Client: My target is an ArsC family transcriptional regulator from Gammaproteobacteria bacterium SG8_31: MAITLFGIASCDTCRKARRWLDENDLAYHYHDIRRDGLPATALKDWVRRAGWEAVLNRRSATWRRIPDVDRNIDGPEEAMVLMREYPPIIKRPILSAGKTLLVGFDPDEYAATLLGSSK

My starting design is a 90-residue minibinder: MARSRRLSSRDVRIILRMLRRWLYRAFRSRRREVDRALDRIEREARRVSDSPALLGIIRREIARVFRGDNREARDRFIRRVALALEILLQ

Modelled complex:
């Protein structure tokens, strides 16, 4: 199962996720959203699978700098436009591997999903 | 292969809904002018089936609403519309 980890270079949780994957000998491709861009198809897939509210990082400094009127989001299309316009408001990291999608980094969730599924 | 599907009437309706919300936020006191621009866009959009043609129509018609020296705001708005079209068609 090919693992892709999406992140932003200056993201602490992204570094923690990469370290966890390395320490557990799991191969992955790292996709830097700022450097490499974010395909619309990937963003649409995440929003479909997790919902736009789960993908949106309201704690980011970038989110707080967006004018209040633009933060009044009416649905997934508006959310995705804003996420494409301001990529740092997308939660980081996102791990995609086949049917698996993990938003953010929780080492217990990573372990249960990527290592512990022996059944 | 760079592939975007042809615009459907559903795609156009979604774009127009977002345009209305964005323009109403930007031009609260000019609702009638916004509605006239959206009506013209909708009418012209029936004759096109691709994203660049629709974007051209939108750019032309919203220029009448973004009068004067607000070029930066207009260009940012058009970039948002282009992003919306990419999302819908990919």
């Amino acid at each position: 199962m090919a693992i892709t980890l999406f992140g932003i270079a200056s993201c602490d949780t992204c570094r923690k996720a990469r370290r966890w994957l390395d320490e557990n000998d799991l191969a992955y491709h790292y996709h830097d959203i700022r450097r490499d861009g974010l395909p619309a198809t990937a963003l649409k897939d995440w929003v479909r699978r997790a919902g736009w509210e789960a993908v949106l990082n309201r704690r980011s400094a970038t989110w707080r700098r967006i004018p209040d009127v633009d933060r009044n989001i009416d649905g997934p299309e508006e959310a995705m436009v804003l996420m494409r316009e301001y990529p740092p408001i997308i939660k980081r990291p996102i791990l995609s591997a086949g049917k698996t999608l993990l938003v953010g980094f929780d080492p217990d969730e990573y372990a249960a999903t990527l290592l512990g599924s022996s059944k | 292969m760079a592939r975007s599907r042809r615009l459907s009437s559903r795609d156009v309706r979604i774009i127009l809904r977002m345009l209305r919300r964005w323009l109403y936020r930007a031009f609260r006191s000019r609702r009638r002018e916004v509605d006239r621009a959206l009506d013209r866009i909708e009418r012209e959009a029936r004759r096109v089936s691709d994203s660049p043609a629709l974007l051209g129509i939108i750019r032309r018609e919203i220029a009448r609403v973004f009068r004067g020296d607000n070029r930066e705001a207009r260009d940012r708005f058009i970039r948002r519309v282009a992003l919306a079209l990419e999302i819908l068609l990919q």

How does it sit?

Consultant: Every structure and binding verdict here is computed, not measured. On binder helix 1, I14 and M18 rest against target E77 and W22 against target V81, while R21 and R25 form salt bridges with target E78. On helix 4, R80, L83 and E86 meet the target around R84 and E85, and I87 nestles among target K44, M80, V81 and R84. Each trial edits the template, the best binder so far.

Client: What is the impact of L to V at position 16, R to Q at 80 and L to I at 83?

Consultant: Predicted binding strength is about the same, so the template stays. Position 80 trades salt bridges with target D70 and E85 for a hydrogen bond to E85. Both Q80 and I83 reach target V81, perhaps compensating, while binder W22 loses it. Position 16 makes no lasting contact.

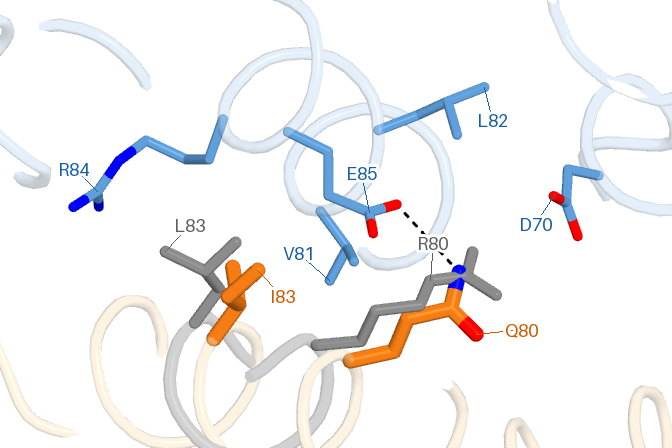
R to Q at 80 and L to I at 83, old side chains gray and new orange, with target D70, V81, R84 and E85 in blue. Throughout, dashed lines are the polar contacts of just the one model drawn; some don't hold up in repeat predictions, and the text doesn't count them.

Client: Can I order R to W at position 80, I to S at 87 and L to K at 88 without losing binding?

Consultant: No, predicted binding drops sharply, and no reliable pose emerges. Small, polar serine may be unable to replace isoleucine against target M80 and V81, but the edits cannot be separated.

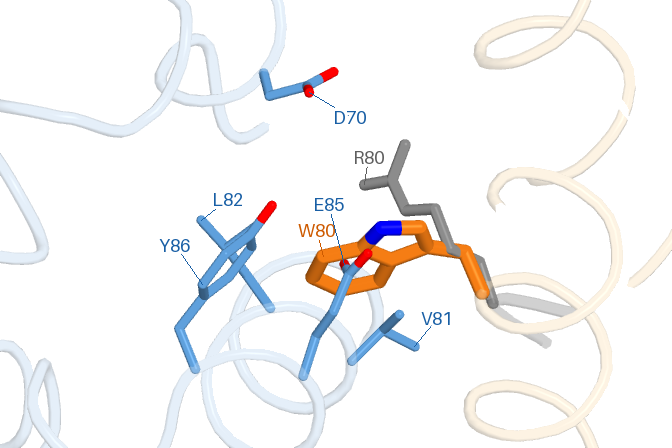
R to W at 80, overlaid on the template's pose, near target D70 and E85.

Client: How would you classify R to Y at position 21, W to H at 22 and I to Y at 87?

Consultant: Strongly affinity-reducing in the prediction, with the binder's placement uncertain. Tyrosine lacks the charge that pairs R21 with target D74 and E78, and the other edits replace two residues touching target V81. Any could contribute.

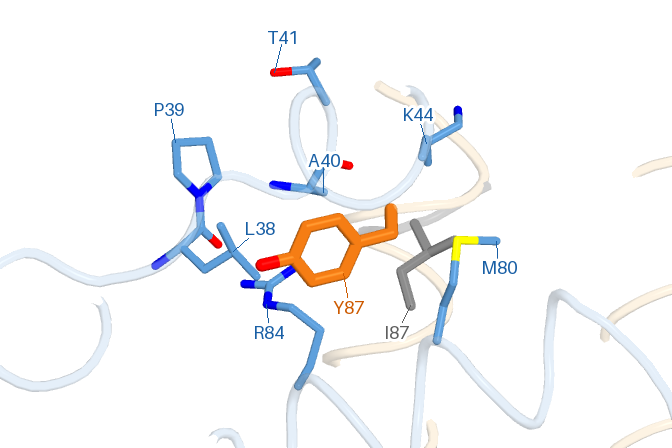
I to Y at 87, overlaid on the template's pose, near target K44, M80 and R84.

Client: Would you expect R to H at position 17, L to G at 83 and E to R at 86 to loosen the hold?

Consultant: Yes, the modelled hold loosens. Glycine gives up packing against target R84 and E85, and R86 puts a positive charge beside target R84 where there was a salt bridge. A new hydrogen bond from H17 to target D74 apparently cannot compensate.

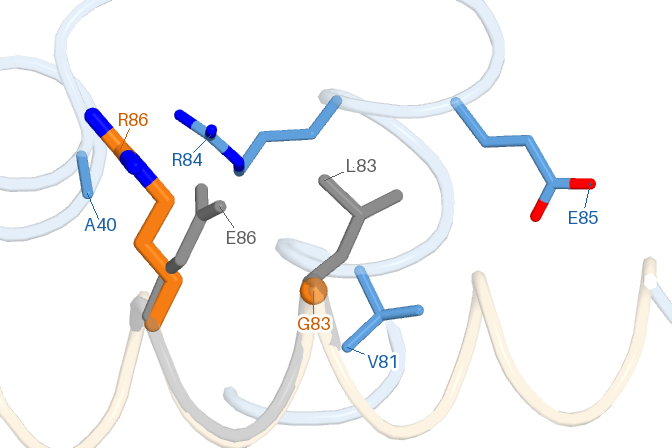
E to R at 86 and L to G at 83, near target R84 and E85.

Client: Does R to M at both positions 17 and 25 reduce the hold?

Consultant: No, the predicted hold is about unchanged, and the template stays. R17 only grazes the target to begin with. M25 leans on target N72, giving up a hydrogen bond to its backbone and a salt bridge to target E78, so those bonds seem dispensable.

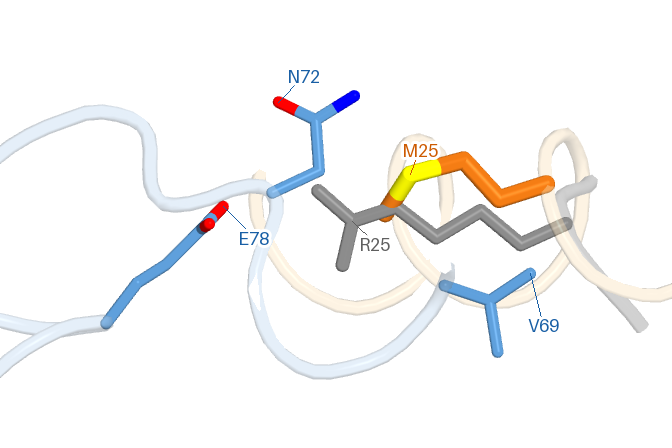
R to M at 25, near target V69, N72 and E78.

Client: What is the impact of R to Y at position 25 and I to D at 87?

Consultant: Predicted binding strength falls steeply. There is no dependable structure to inspect, but burying a charged aspartate against nonpolar target M80 and V81 would plausibly be costly. The tyrosine may also hurt.

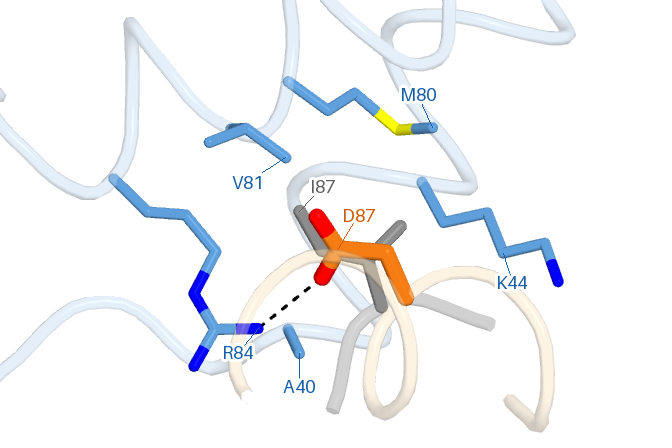
I to D at 87, near target K44, M80, V81 and R84.

Client: Can I safely order R to Y at position 17, R to F at 21 and R to E at 25?

Consultant: No, binding is expected to drop greatly, and the pose is unresolved. Helix 1 loses positive charges and gains a negative one facing target D74, E77 and E78, which probably turns attraction into repulsion.

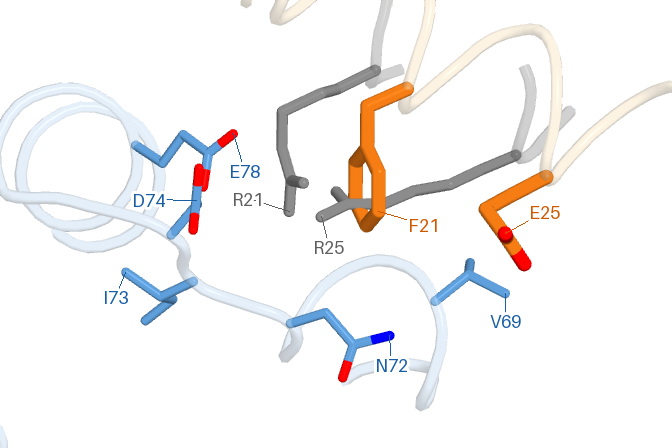
R to F at 21 and R to E at 25, near target N72, D74 and E78.

Client: Classify R to K at positions 17 and 21 with L to A at 88.

Consultant: Predicted to be neutral, so these are not carried forward. K21 keeps the salt bridges to target D74 and E78 and the hydrogen bond to the target's N72 backbone, suggesting either positive side chain serves. Positions 17 and 88 have little contact to lose.

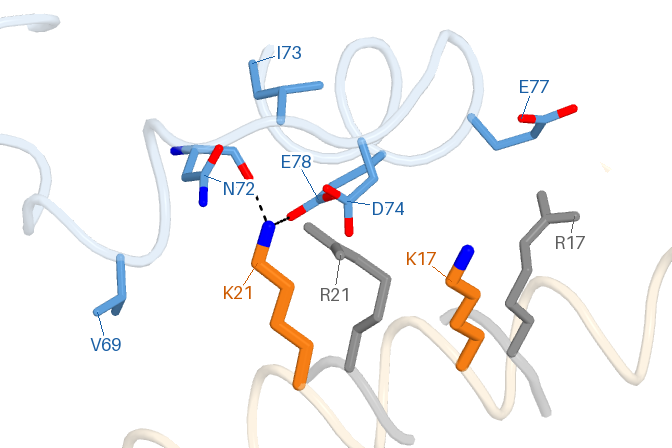
R to K at 21 and 17, near target N72, D74, E77 and E78.

Client: Would R to A at position 17, R to S at 80 and I to D at 87 loosen the hold?

Consultant: Yes, the computed hold loosens greatly, leaving no trustworthy pose. Aspartate again replaces a hydrophobic contact, and serine cannot reproduce the salt bridges from R80 to target D70 and E85. Since glutamine is tolerated at 80, I suspect position 87 more.

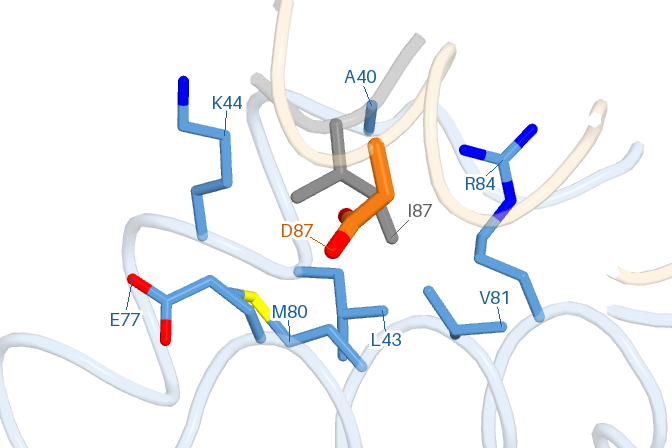
I to D at 87, overlaid on the template's pose, near target K44, M80 and V81.

Client: Do R to Y at position 25 and A to W at 84 reduce the hold?

Consultant: Yes, the predicted hold is much reduced, and the binder cannot be placed reliably. Binder A84 just brushes target V81, so tryptophan may not fit. Tyrosine might also be awkward near target N72, where flexible methionine is tolerated.

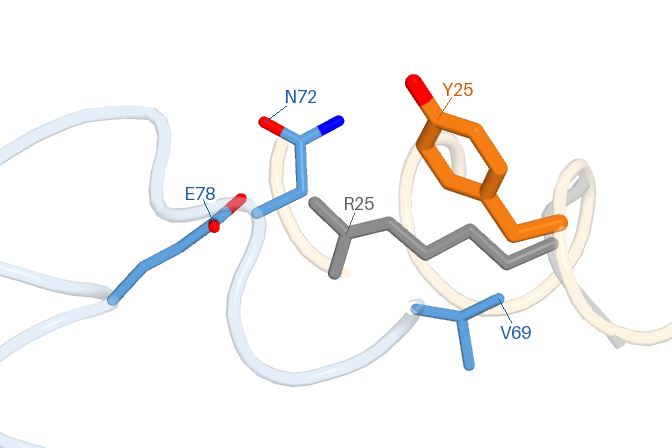
R to Y at 25, overlaid on the template's pose, near target V69, N72 and E78.

Client: Identify the impact of M to Y at position 18, R to K at 80 and E to V at 86.

Consultant: Computed binding strength decreases sharply, without a credible pose. A ring may crowd target E77 and E78, where M18 lies, and valine cannot keep the salt bridge to target R84.

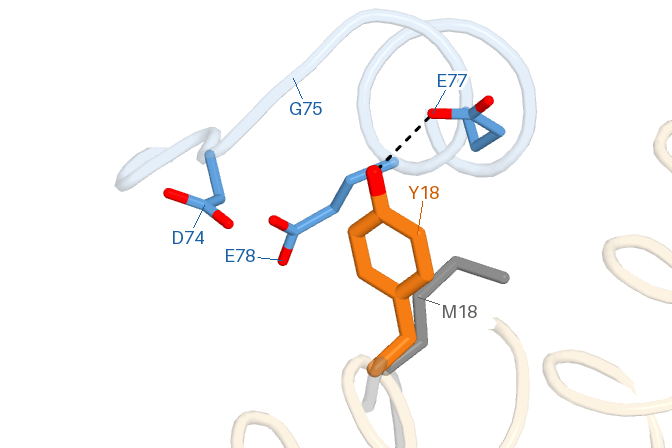
M to Y at 18, near target D74, E77 and E78.

Client: Can I order R to L at position 17 and M to V at 18 without worry?

Consultant: No, predicted binding is far weaker. V18 touches target E77 but no longer E78, and binder R21 loses its hydrogen bond to target N72. Position 17 tolerates other replacements, so short, branched valine is the likelier cause.

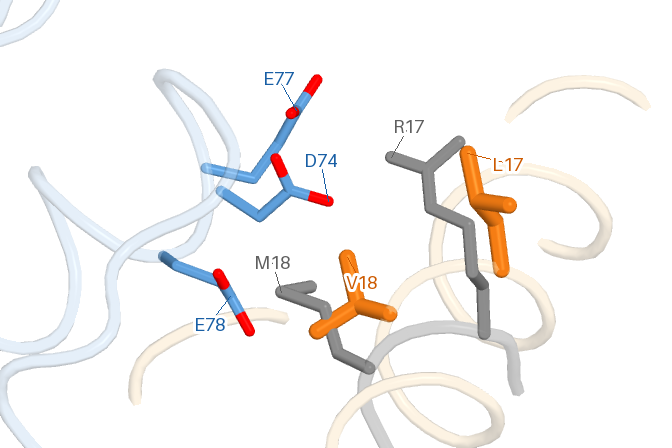
M to V at 18 and R to L at 17, near target D74, E77 and E78.

Client: How do you classify R to A at position 76 with I to F at 87?

Consultant: Strongly affinity-reducing, as modelled. F87 newly reaches target A40 and L43 but leaves V81, while binder L83 loses target R84 and E85. The larger ring may shift helix 4, though losing R76's faint contact with target E85 could matter too.

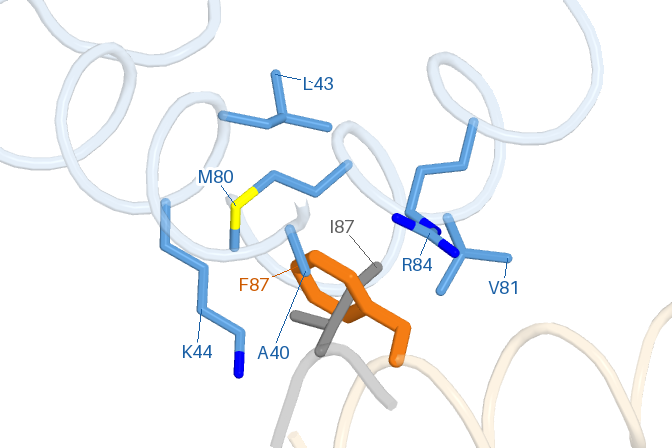
I to F at 87, near target A40, L43, M80 and V81.

Client: Would you expect R to Q at position 80 and Q to A at 90 to loosen the hold?

Consultant: No, the predicted hold tightens, and this becomes the template. Q80 again exchanges salt bridges for contact with target V81 and a hydrogen bond to target E85. A90 keeps target A40 and adds T41, and binder residues 88 and 90 gain backbone hydrogen bonds to target K44, though I87 stops packing against it. Q80 also appears in a neutral trial, so the smaller terminal residue may be what helps, but it is never tested alone.

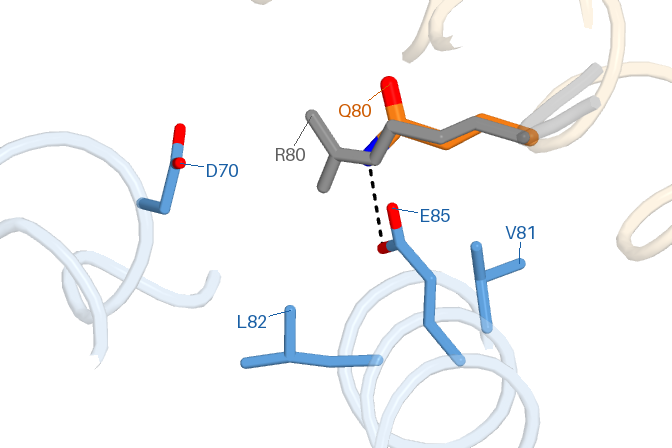
R to Q at 80, near target D70, V81 and E85.

Client: Do W to L at position 22 and I to Y at 87 reduce the hold?

Consultant: Yes, the predicted hold falls far below the new template's, with no clear pose. Leucine may not reach target V81 as tryptophan does, and tyrosine may be too bulky against target M80 and V81.

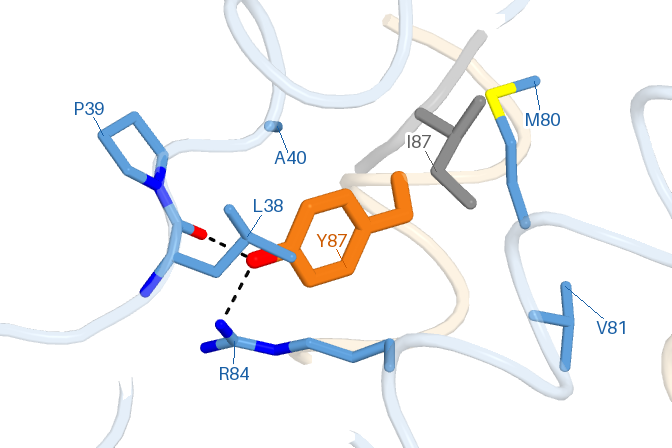
I to Y at 87, near target A40, M80, V81 and R84.

Client: What is the impact of M to L at position 18, R to P at 28 and F to V at 77?

Consultant: Predicted binding strength increases, and all three edits join the template. L18 keeps target E78, which valine loses, and lets go of target E77. Binder R17 gains a salt bridge to target D74, while R21 stops packing against target E78. Binder positions 28 and 77 make no lasting contact before or after, so the contacts explain the gain only partly.

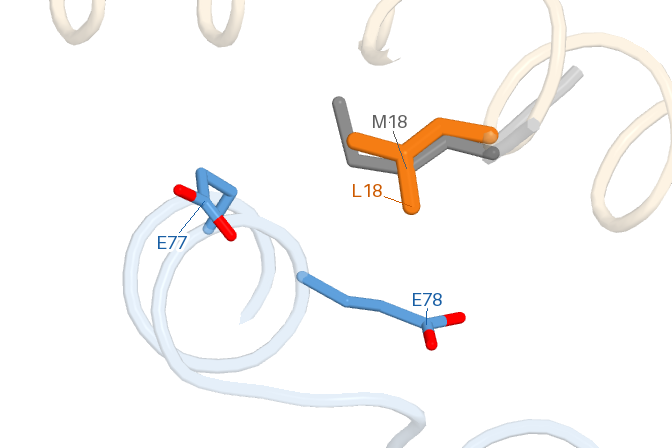
M to L at 18, near target E77 and E78.

Client: Which design is best overall?

Consultant: The current template, carrying L18, P28, V77, Q80 and A90, is predicted to bind far better than the start: MARSRRLSSRDVRIILRLLRRWLYRAFPSRRREVDRALDRIEREARRVSDSPALLGIIRREIARVFRGDNREARDRVIRQVALALEILLA

Its interface is confidently modelled, with binder R76 now forming the salt bridges to target D70 and E85.

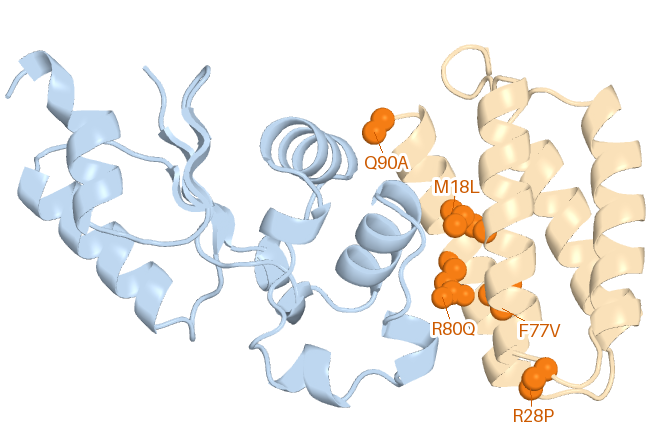
The final complex, target pale blue and binder pale orange, with side chains that differ from the start as orange spheres.

Client: What does this target want from a binder?

Consultant: With the caution that edits always come in groups, the predictions favor a positive helix 1 facing target D74 and E78, especially arginine or lysine at 21. Positions 17 and 25 are more forgiving. They favor leucine or methionine at 18 and keeping W22. At the other end, they favor isoleucine at 87 against target M80 and V81, leucine or isoleucine at 83, glutamate at 86 opposite target R84, and Q80 together with a small A90.

They disfavor variants with polar or aromatic residues at 87, rings at 18, 21, 25 or 84, valine at 18, glycine at 83, or charges matching the target's nearby.